# Side-chain swaps in a nanobody against a YCII-related protein

The target is a YCII-related domain-containing protein from Flaviaesturariibacter, possibly a single domain of it.

Target sequence: MFLINLTYRVAPDEVDRHLDAHRVFLERGYADGHFICSGPKAPRTGGIILARGDYDSIMRLIAEDPFYVHSVAEYHLQEFQPTMWAKGFDLTPGPSPGGEG

Starting nanobody, numbered sequentially rather than by an antibody scheme: QVQLVESGGGLVQPGGSLRLSCAASRSISDFDLVGWYRQAPGKERESVASHTRRGSPKYADSVKGRFTISRDNAKNTVYLQMNSLKPEDTAVYYCTTLNGRRGSLSWGQGTQVTVSS

Modelled complex:
């Protein structure tokens, strides 16, 4: 699994200009089963995406992210292997269930 | 941390060809994603071509069949071969690289391509 850490490099107004298109990108990632959950950081200095799949497939998705295309954010991917989780925990809060994990 | 230097831009007639080069200060085998982007005056930056480490290259519809992205690992260089150039290809072209594990995103300073009859 990957934790995708986005750090904004532009002012909030510029982030907001691309936010709707970024959400479309997120919806594609959820629909194809790569994205488990995502949200803004507190404070709003970036965002986090929890993802699964092979690394190259995740990089192909990032290449289409408006936040990447327009230099809105920098990306750091931390790989980890989950070995523990809450009983009955579903990592995918959206319509794309995490059925393999 | 990674230095990128684009070159090969210039003035060219419609129907002509150019090859853009992006020389990296680090081995290009370290990059998970490489790309070429362009920005025309008064327009938003747009993707032209991208290539993941293991995937096939991807192209914008406006350049398919005319442009080719490639790598030369021995020279640490990414290329964009541009054929059958049109006036609408006029823009500043930027090379990008990403190593997601190191959190290293780089952009070059850009190279101007002008297609004018």
């Amino acid at each position: 699994m990957f934790l995708i850490n986005l750090t904004y490099r532009v002012a909030p107004d510029e982030v907001d200009r691309h936010l709707d298109a970024h959400r479309v990108f997120l919806e594609r990632g959820y629909a194809d089963g790569h994205f488990i959950c995502s949200g803004p950081k507190a404070p709003r200095t970036g965002g986090i995406i929890l993802a699964r799949g092979d690394y190259d497939s995740i990089m192909r998705l990032i290449a289409e992210d408006p936040f990447y295309v327009h230099s809105v954010a920098e990306y750091h991917l931390q790989e980890f292997q989950p070995t523990m989780w809450a009983k009955g925990f579903d990592l995918t809060p959206g319509p794309s269930p995490g059925g393999e994990g | 941390q990674v230095q990128l230097v684009e070159s090969g831009g210039g003035l060219v007639q419609p129907g002509g060809s150019l090859r853009l080069s992006c020389a990296a200060s680090r081995s290009i085998s370290d990059f998970d994603l490489v790309g070429w982007y362009r920005q025309a005056p008064g327009k938003e930056r747009e993707s032209v071509a991208s290539h993941t480490r293991r995937g096939s290259p991807k192209y914008a519809d406006s350049v398919k069949g005319r442009f080719t992205i490639s790598r030369d690992n021995a020279k640490n260089t990414v290329y964009l071969q541009m054929n059958s150039l049109k006036p609408e290809d006029t823009a500043v072209y930027y090379c990008t690289t990403l190593n997601g594990r190191r959190g290293s995103l780089s952009w070059g300073q850009g190279t101007q391509v002008t297609v004018s009859s």

All structures and binding effects here come from computation, not from experiment.

## 1. S50→D + G100→R + G103→S

This variant is expected to hurt. In the starting baseline, binder G100 hydrogen-bonds through its backbone to target Y55 and L77, while S50 grazes target A63 and G103 grazes Y75 and H76. Arginine may crowd that close backbone approach, but the variant has no reliable placement to inspect. The swaps are dropped.

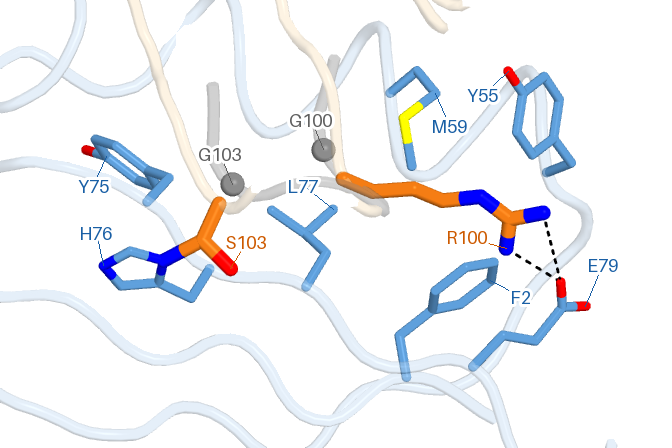
G100→R and G103→S near target Y55, Y75, H76 and L77, with old side chains gray, new ones orange and target residues blue. Only one of the repeated predictions is pictured each time, with dashes for its possible hydrogen bonds; only those that persist from model to model count as bonds in the text.

## 2. R54→K + S56→G + L98→W

Together these swaps are expected to help. In CDR3, L98 lay against target M59, Y68 and Y75; tryptophan keeps those neighbors and also reaches I62 and L77. Its broad ring plausibly fills this hydrophobic patch better.

In CDR2, S56 had no lasting contact, whereas G56 makes a backbone hydrogen bond to target R60. Binder position 54 loses its backbone bond to target D56 on becoming lysine. No swap can take sole credit, and all three enter the baseline.

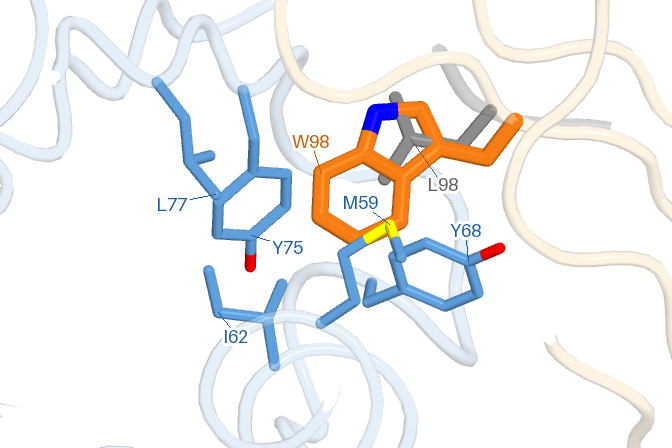
L98→W among target M59, I62, Y68, Y75 and L77.

## 3. K58→S + G103→V

The pair is expected to hurt. Binder K58 rests against target R60, and G103 only skims target E74, Y75 and H76. One swap shortens a side chain and the other restricts a flexible backbone, but without a trustworthy model of the complex, the cause stays open. The baseline is unchanged.

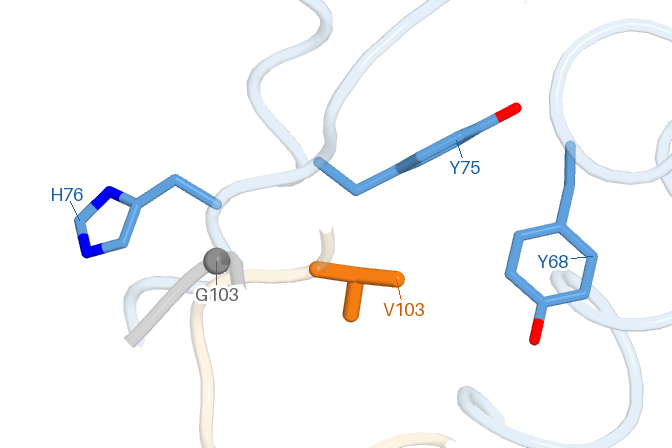
G103→V beside target Y68, Y75 and H76.

## 4. K54→S + K58→S + G103→V

This combination is expected to hurt badly. It differs from the previous variant only at binder K54, which brushes target D56. Removing a positive charge near that aspartate could explain the steeper drop, although neither variant docks convincingly enough to show it. Nothing carries forward.

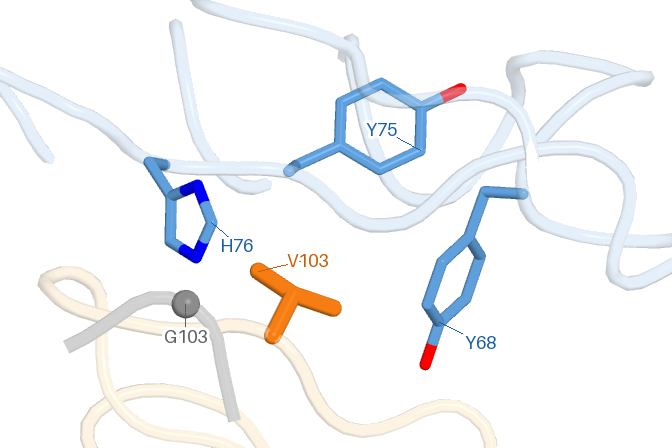
G103→V with target Y68, Y75 and H76.

## 5. D32→N + P57→I + N99→Y

These swaps are expected to hurt considerably. Binder D32 hydrogen-bonds to target Y55 and lies against Y55 and M59, while P57 and N99 make only glancing contact with target R60 and Y55, respectively. Asparagine is a weaker hydrogen-bond acceptor than aspartate, and losing proline could loosen CDR2. Both explanations are tentative because the variant's position is unresolved. The baseline stays.

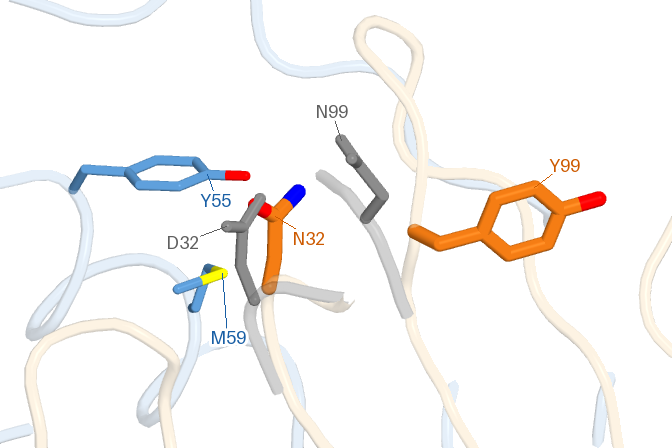
D32→N and N99→Y near target Y55 and M59, with the variant laid onto the earlier design's pose.

## 6. T52→S + K58→S

Here the swaps are expected to help. Serine at binder position 52 keeps threonine's hydrogen bonds to target D56 and R60 while giving up the snug contact with them, so the hydroxyl seems to be the useful part. S58 hardly reaches target R60, and binder T96 loses its bond to target Y68.

These lost contacts do not explain the gain, though removing lysine may ease repulsion from R60. K58→S also appeared in variants 3 and 4, so it is no guarantee of improvement. Both serines join the baseline.

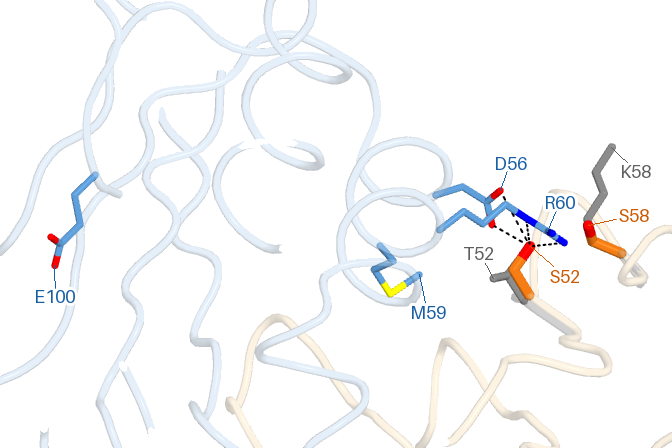
T52→S and K58→S beside target D56, M59 and R60.

## 7. G55→T + G103→V + L105→A

This set is expected to help. Binder G55 offered only a backbone bond to target D56; threonine nestles against D56 and hydrogen-bonds to both it and R60. A hydroxyl suits such a pair of opposite charges because it can both donate and accept.

In CDR3, V103 now pairs backbone to backbone with target Y75, on a strand that glycine only skimmed. A105 retains leucine's contact with target Y68 and adds a backbone bond to S71. Meanwhile, binder W98 gains a bond to target Y55 but leaves Y75, and S52 loses its bond to target R60.

Valine favors strand geometry, yet it was also present in variants 3 and 4, so its value may depend on its partners. All three swaps are kept.

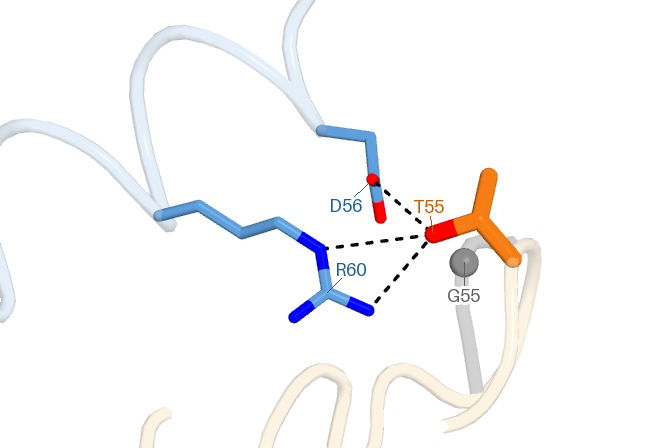
G55→T beside target D56 and R60.

## 8. G56→D + T96→F + R101→Y

The variant is expected to hurt badly and has no dependable docking arrangement. In the baseline, binder R101 lies along target F2, Y55 and L77, pairs with the L77 backbone, and forms a salt bridge with E79. Tyrosine cannot supply that charge. Aspartate may also distort the loop where binder G56 bonds to target R60, and phenylalanine adds bulk where T96 just grazes target Y68. The baseline holds.

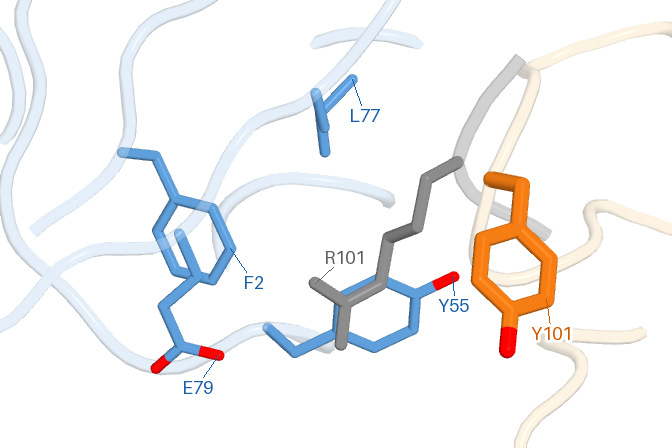
R101→Y near target F2, Y55, L77 and E79.

## 9. T55→H + P57→H + R101→E

These changes are expected to hurt substantially. Glutamate puts a negative charge where binder R101 paired with target E79, which probably turns attraction into repulsion. Histidine may be too large for T55's place beside target D56 and R60, and P57 had little contact to lose. The complex is too uncertain to separate these effects, and the swaps are discarded.

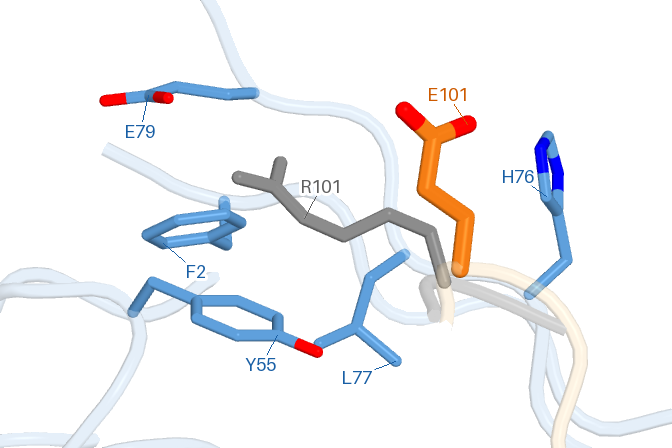
R101→E near target F2, Y55, H76, L77 and E79.

## 10. S104→Y

On its own, this swap is expected to help. Binder S104 hydrogen-bonded to target R9 and touched E74. Tyrosine gives up that bond but spreads across target R9, S71, A73 and E74, and hydrogen-bonds to the backbone of S71.

Because nothing else changes, the gain belongs to this swap. The likely reason is that the ring covers surface serine could not reach while still offering a polar group. Y104 enters the baseline.

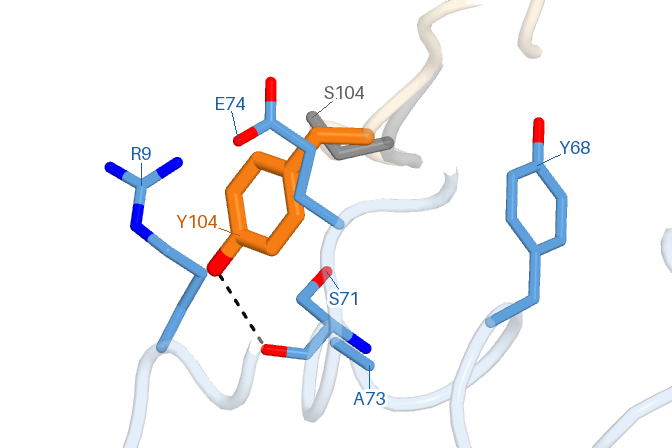
S104→Y among target R9, Y68, S71, A73 and E74.

## 11. S52→D + T97→I

This pair is expected to hurt severely. Binder S52 hydrogen-bonds to target D56, as threonine did before it. Aspartate would replace a donor with a negative charge facing another, a plausible source of trouble. However, binder T97, which brushes target Y68, changes too, and no credible binding mode emerges. Neither swap is kept.

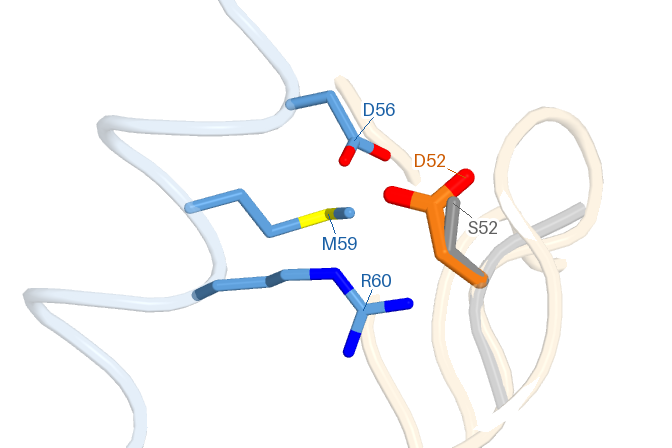
S52→D near target D56, M59 and R60, with the variant laid onto the earlier design's pose.

## 12. S58→L + R102→L + V103→H

The three swaps are expected to hurt badly. Binder L58 sits more fully against target R60 than serine did. H103 preserves the backbone pairing with target Y75 and adds contact and a hydrogen bond with Y68. L102 touches target E74 and H76 but lacks arginine's hydrogen bond to H76.

Placing leucines beside charged residues may be costly, but the contacts do not account for so large a drop. Touching more of the target is not necessarily an improvement. The baseline remains.

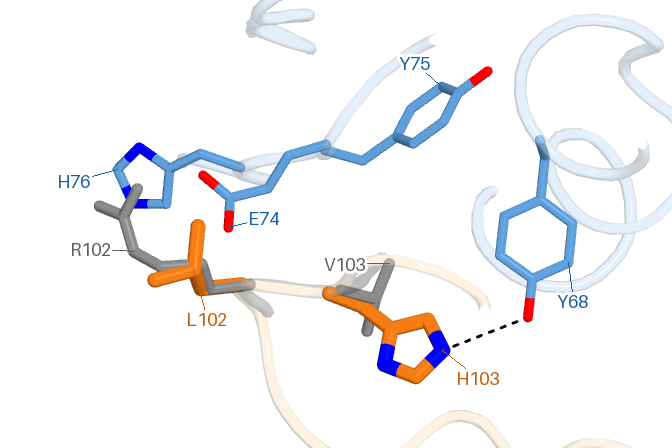
V103→H and R102→L beside target Y68, E74, Y75 and H76.

## 13. L33→R + G56→S

This variant is expected to hurt a great deal. Binder L33 lay against target M59 and R60; arginine keeps M59 but trades R60 for A63. Restoring serine at binder position 56 removes the backbone bond to target R60. Binder S50 also loses its bond to R60, and T55 lets go of both D56 and R60.

The polar network around CDR2 thus unravels, perhaps because the new arginine repels target R60 or because the loop needs glycine's flexibility. L33 and G56 stay.

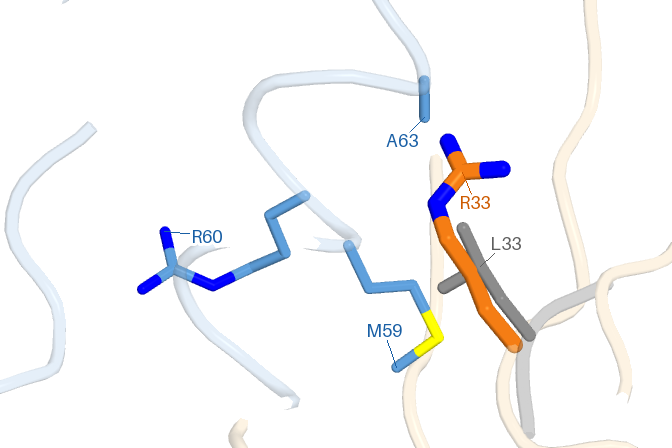
L33→R beside target M59, R60 and A63.

## 14. T97→N + W98→G

Together these are expected to hurt heavily. Glycine removes the entire side chain with which binder W98 covers target M59, I62, Y68 and L77 and hydrogen-bonds to Y55. T97 has only a faint contact with target Y68, so the emptied hydrophobic patch is the likelier cause. That remains an inference, since the variant cannot be placed with confidence. The baseline is retained.

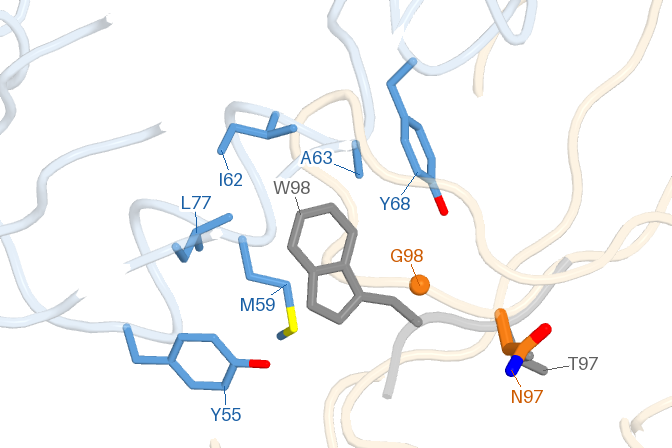
W98→G and T97→N near target Y55, M59, I62, Y68 and L77, with the variant laid onto the earlier design's pose.

## 15. R101→H + V103→Y

The combination is expected to hurt badly. Binder H101 keeps contact with target Y55 and the backbone pairing with L77, but loses F2 and the salt bridge to E79. Y103 still pairs with target Y75, and now touches L77 and hydrogen-bonds to Y55. Binder W98 loses its own bond to Y55 and regains contact with Y75.

The backbone pairing survives, which points toward the side chains: histidine lacks arginine's reach and steady charge, and tyrosine may compete with W98. Both swaps are dropped.

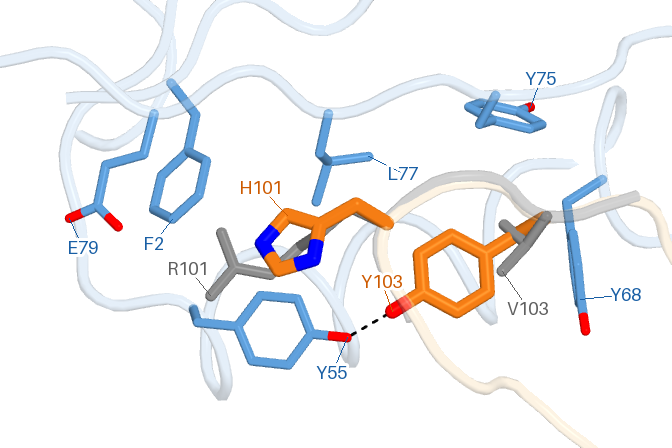
R101→H and V103→Y among target F2, Y55, Y75, L77 and E79.

## 16. W98→L + R101→H + Y104→E

These swaps are expected to hurt. Binder L98 keeps target M59, I62 and Y68 and adds A63, but loses L77 and the bond to Y55. H101 again forfeits target E79. Binder E104 forms a salt bridge with target R9, yet sits near the like-charged E74 and abandons S71 and A73.

Elsewhere, binder R102 gains a salt bridge to target E74, while A105 and W107 lose their bonds to S71. The new charge pairs apparently cannot repay these losses, and the baseline stands.

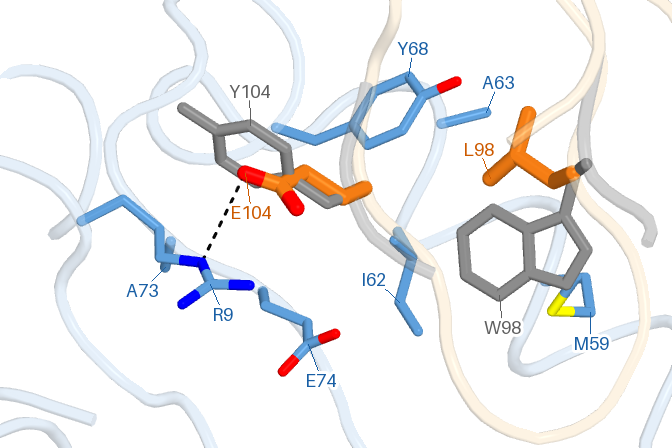
W98→L and Y104→E among target R9, M59, I62, Y68, A73 and E74.

## 17. T55→G + W98→L

Returning to these starting residues is expected to hurt substantially. Binder G55 manages a backbone bond to target R60 but loses threonine's hold on D56. L98 again picks up target A63 while surrendering L77 and the bond to Y55. Binder S52 regains its bond to target R60, but A105 loses its bond to S71.

The result supports T55 and W98 as a pair, without showing how much each contributes. Both remain.

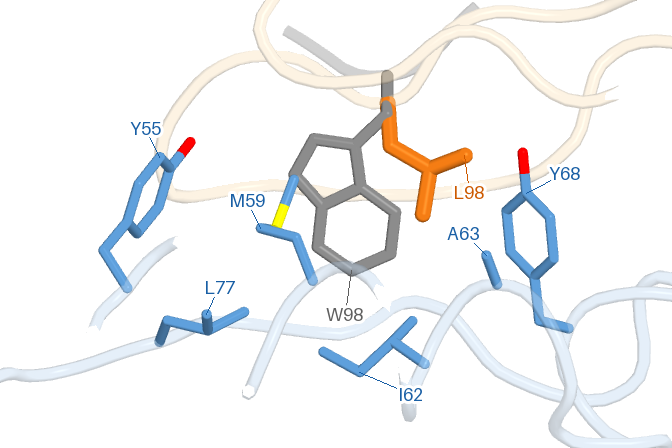
W98→L among target Y55, M59, I62, A63, Y68 and L77.

## The final design

The best design is the baseline from variant 10, carrying T52→S + R54→K + G55→T + S56→G + K58→S + L98→W + G103→V + S104→Y + L105→A. It is predicted to bind far better than the starting nanobody, with a confidently modelled interface.

Final sequence: QVQLVESGGGLVQPGGSLRLSCAASRSISDFDLVGWYRQAPGKERESVASHSRKTGPSYADSVKGRFTISRDNAKNTVYLQMNSLKPEDTAVYYCTTWNGRRVYASWGQGTQVTVSS

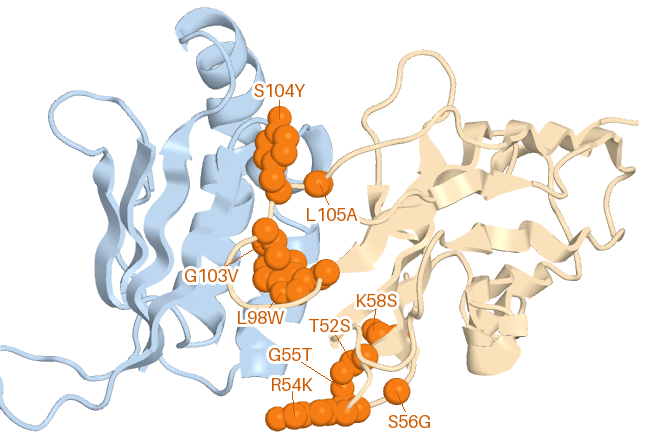
The whole final complex, with the target pale blue, the binder pale orange and side chains that differ from the start as orange spheres.

## What this target wants from a binder

The predictions favor a CDR3 that combines aromatic coverage with backbone pairing. Tryptophan at binder position 98 suits the hydrophobic patch of target M59, I62, Y68 and L77. Tyrosine at 104, the only swap tested alone against its baseline, covers target R9, S71, A73 and E74. Between them, binder R101 and V103 pair with the target strand at L77 and Y75, with R101's long, positive side chain reaching E79 and R102 bonding to H76.

Around target D56 and R60, the models prefer small hydroxyl residues at binder positions 50, 52 and 55, with glycine at 56. Binder D32 and L33 cover target Y55 and M59, and framework residues Y37, E44, R45 and W107 hold the target's V69–S71 stretch.

The predictions argue against shrinking binder W98, removing the charge of R101, or putting large rings at 103. They also disfavor an acid facing target D56, E74 or E79, and an arginine at binder position 33 beside target R60. Most of these preferences rest on swaps made in groups, and the mixed results with S58 and V103 show how much a residue's value can depend on what changes with it.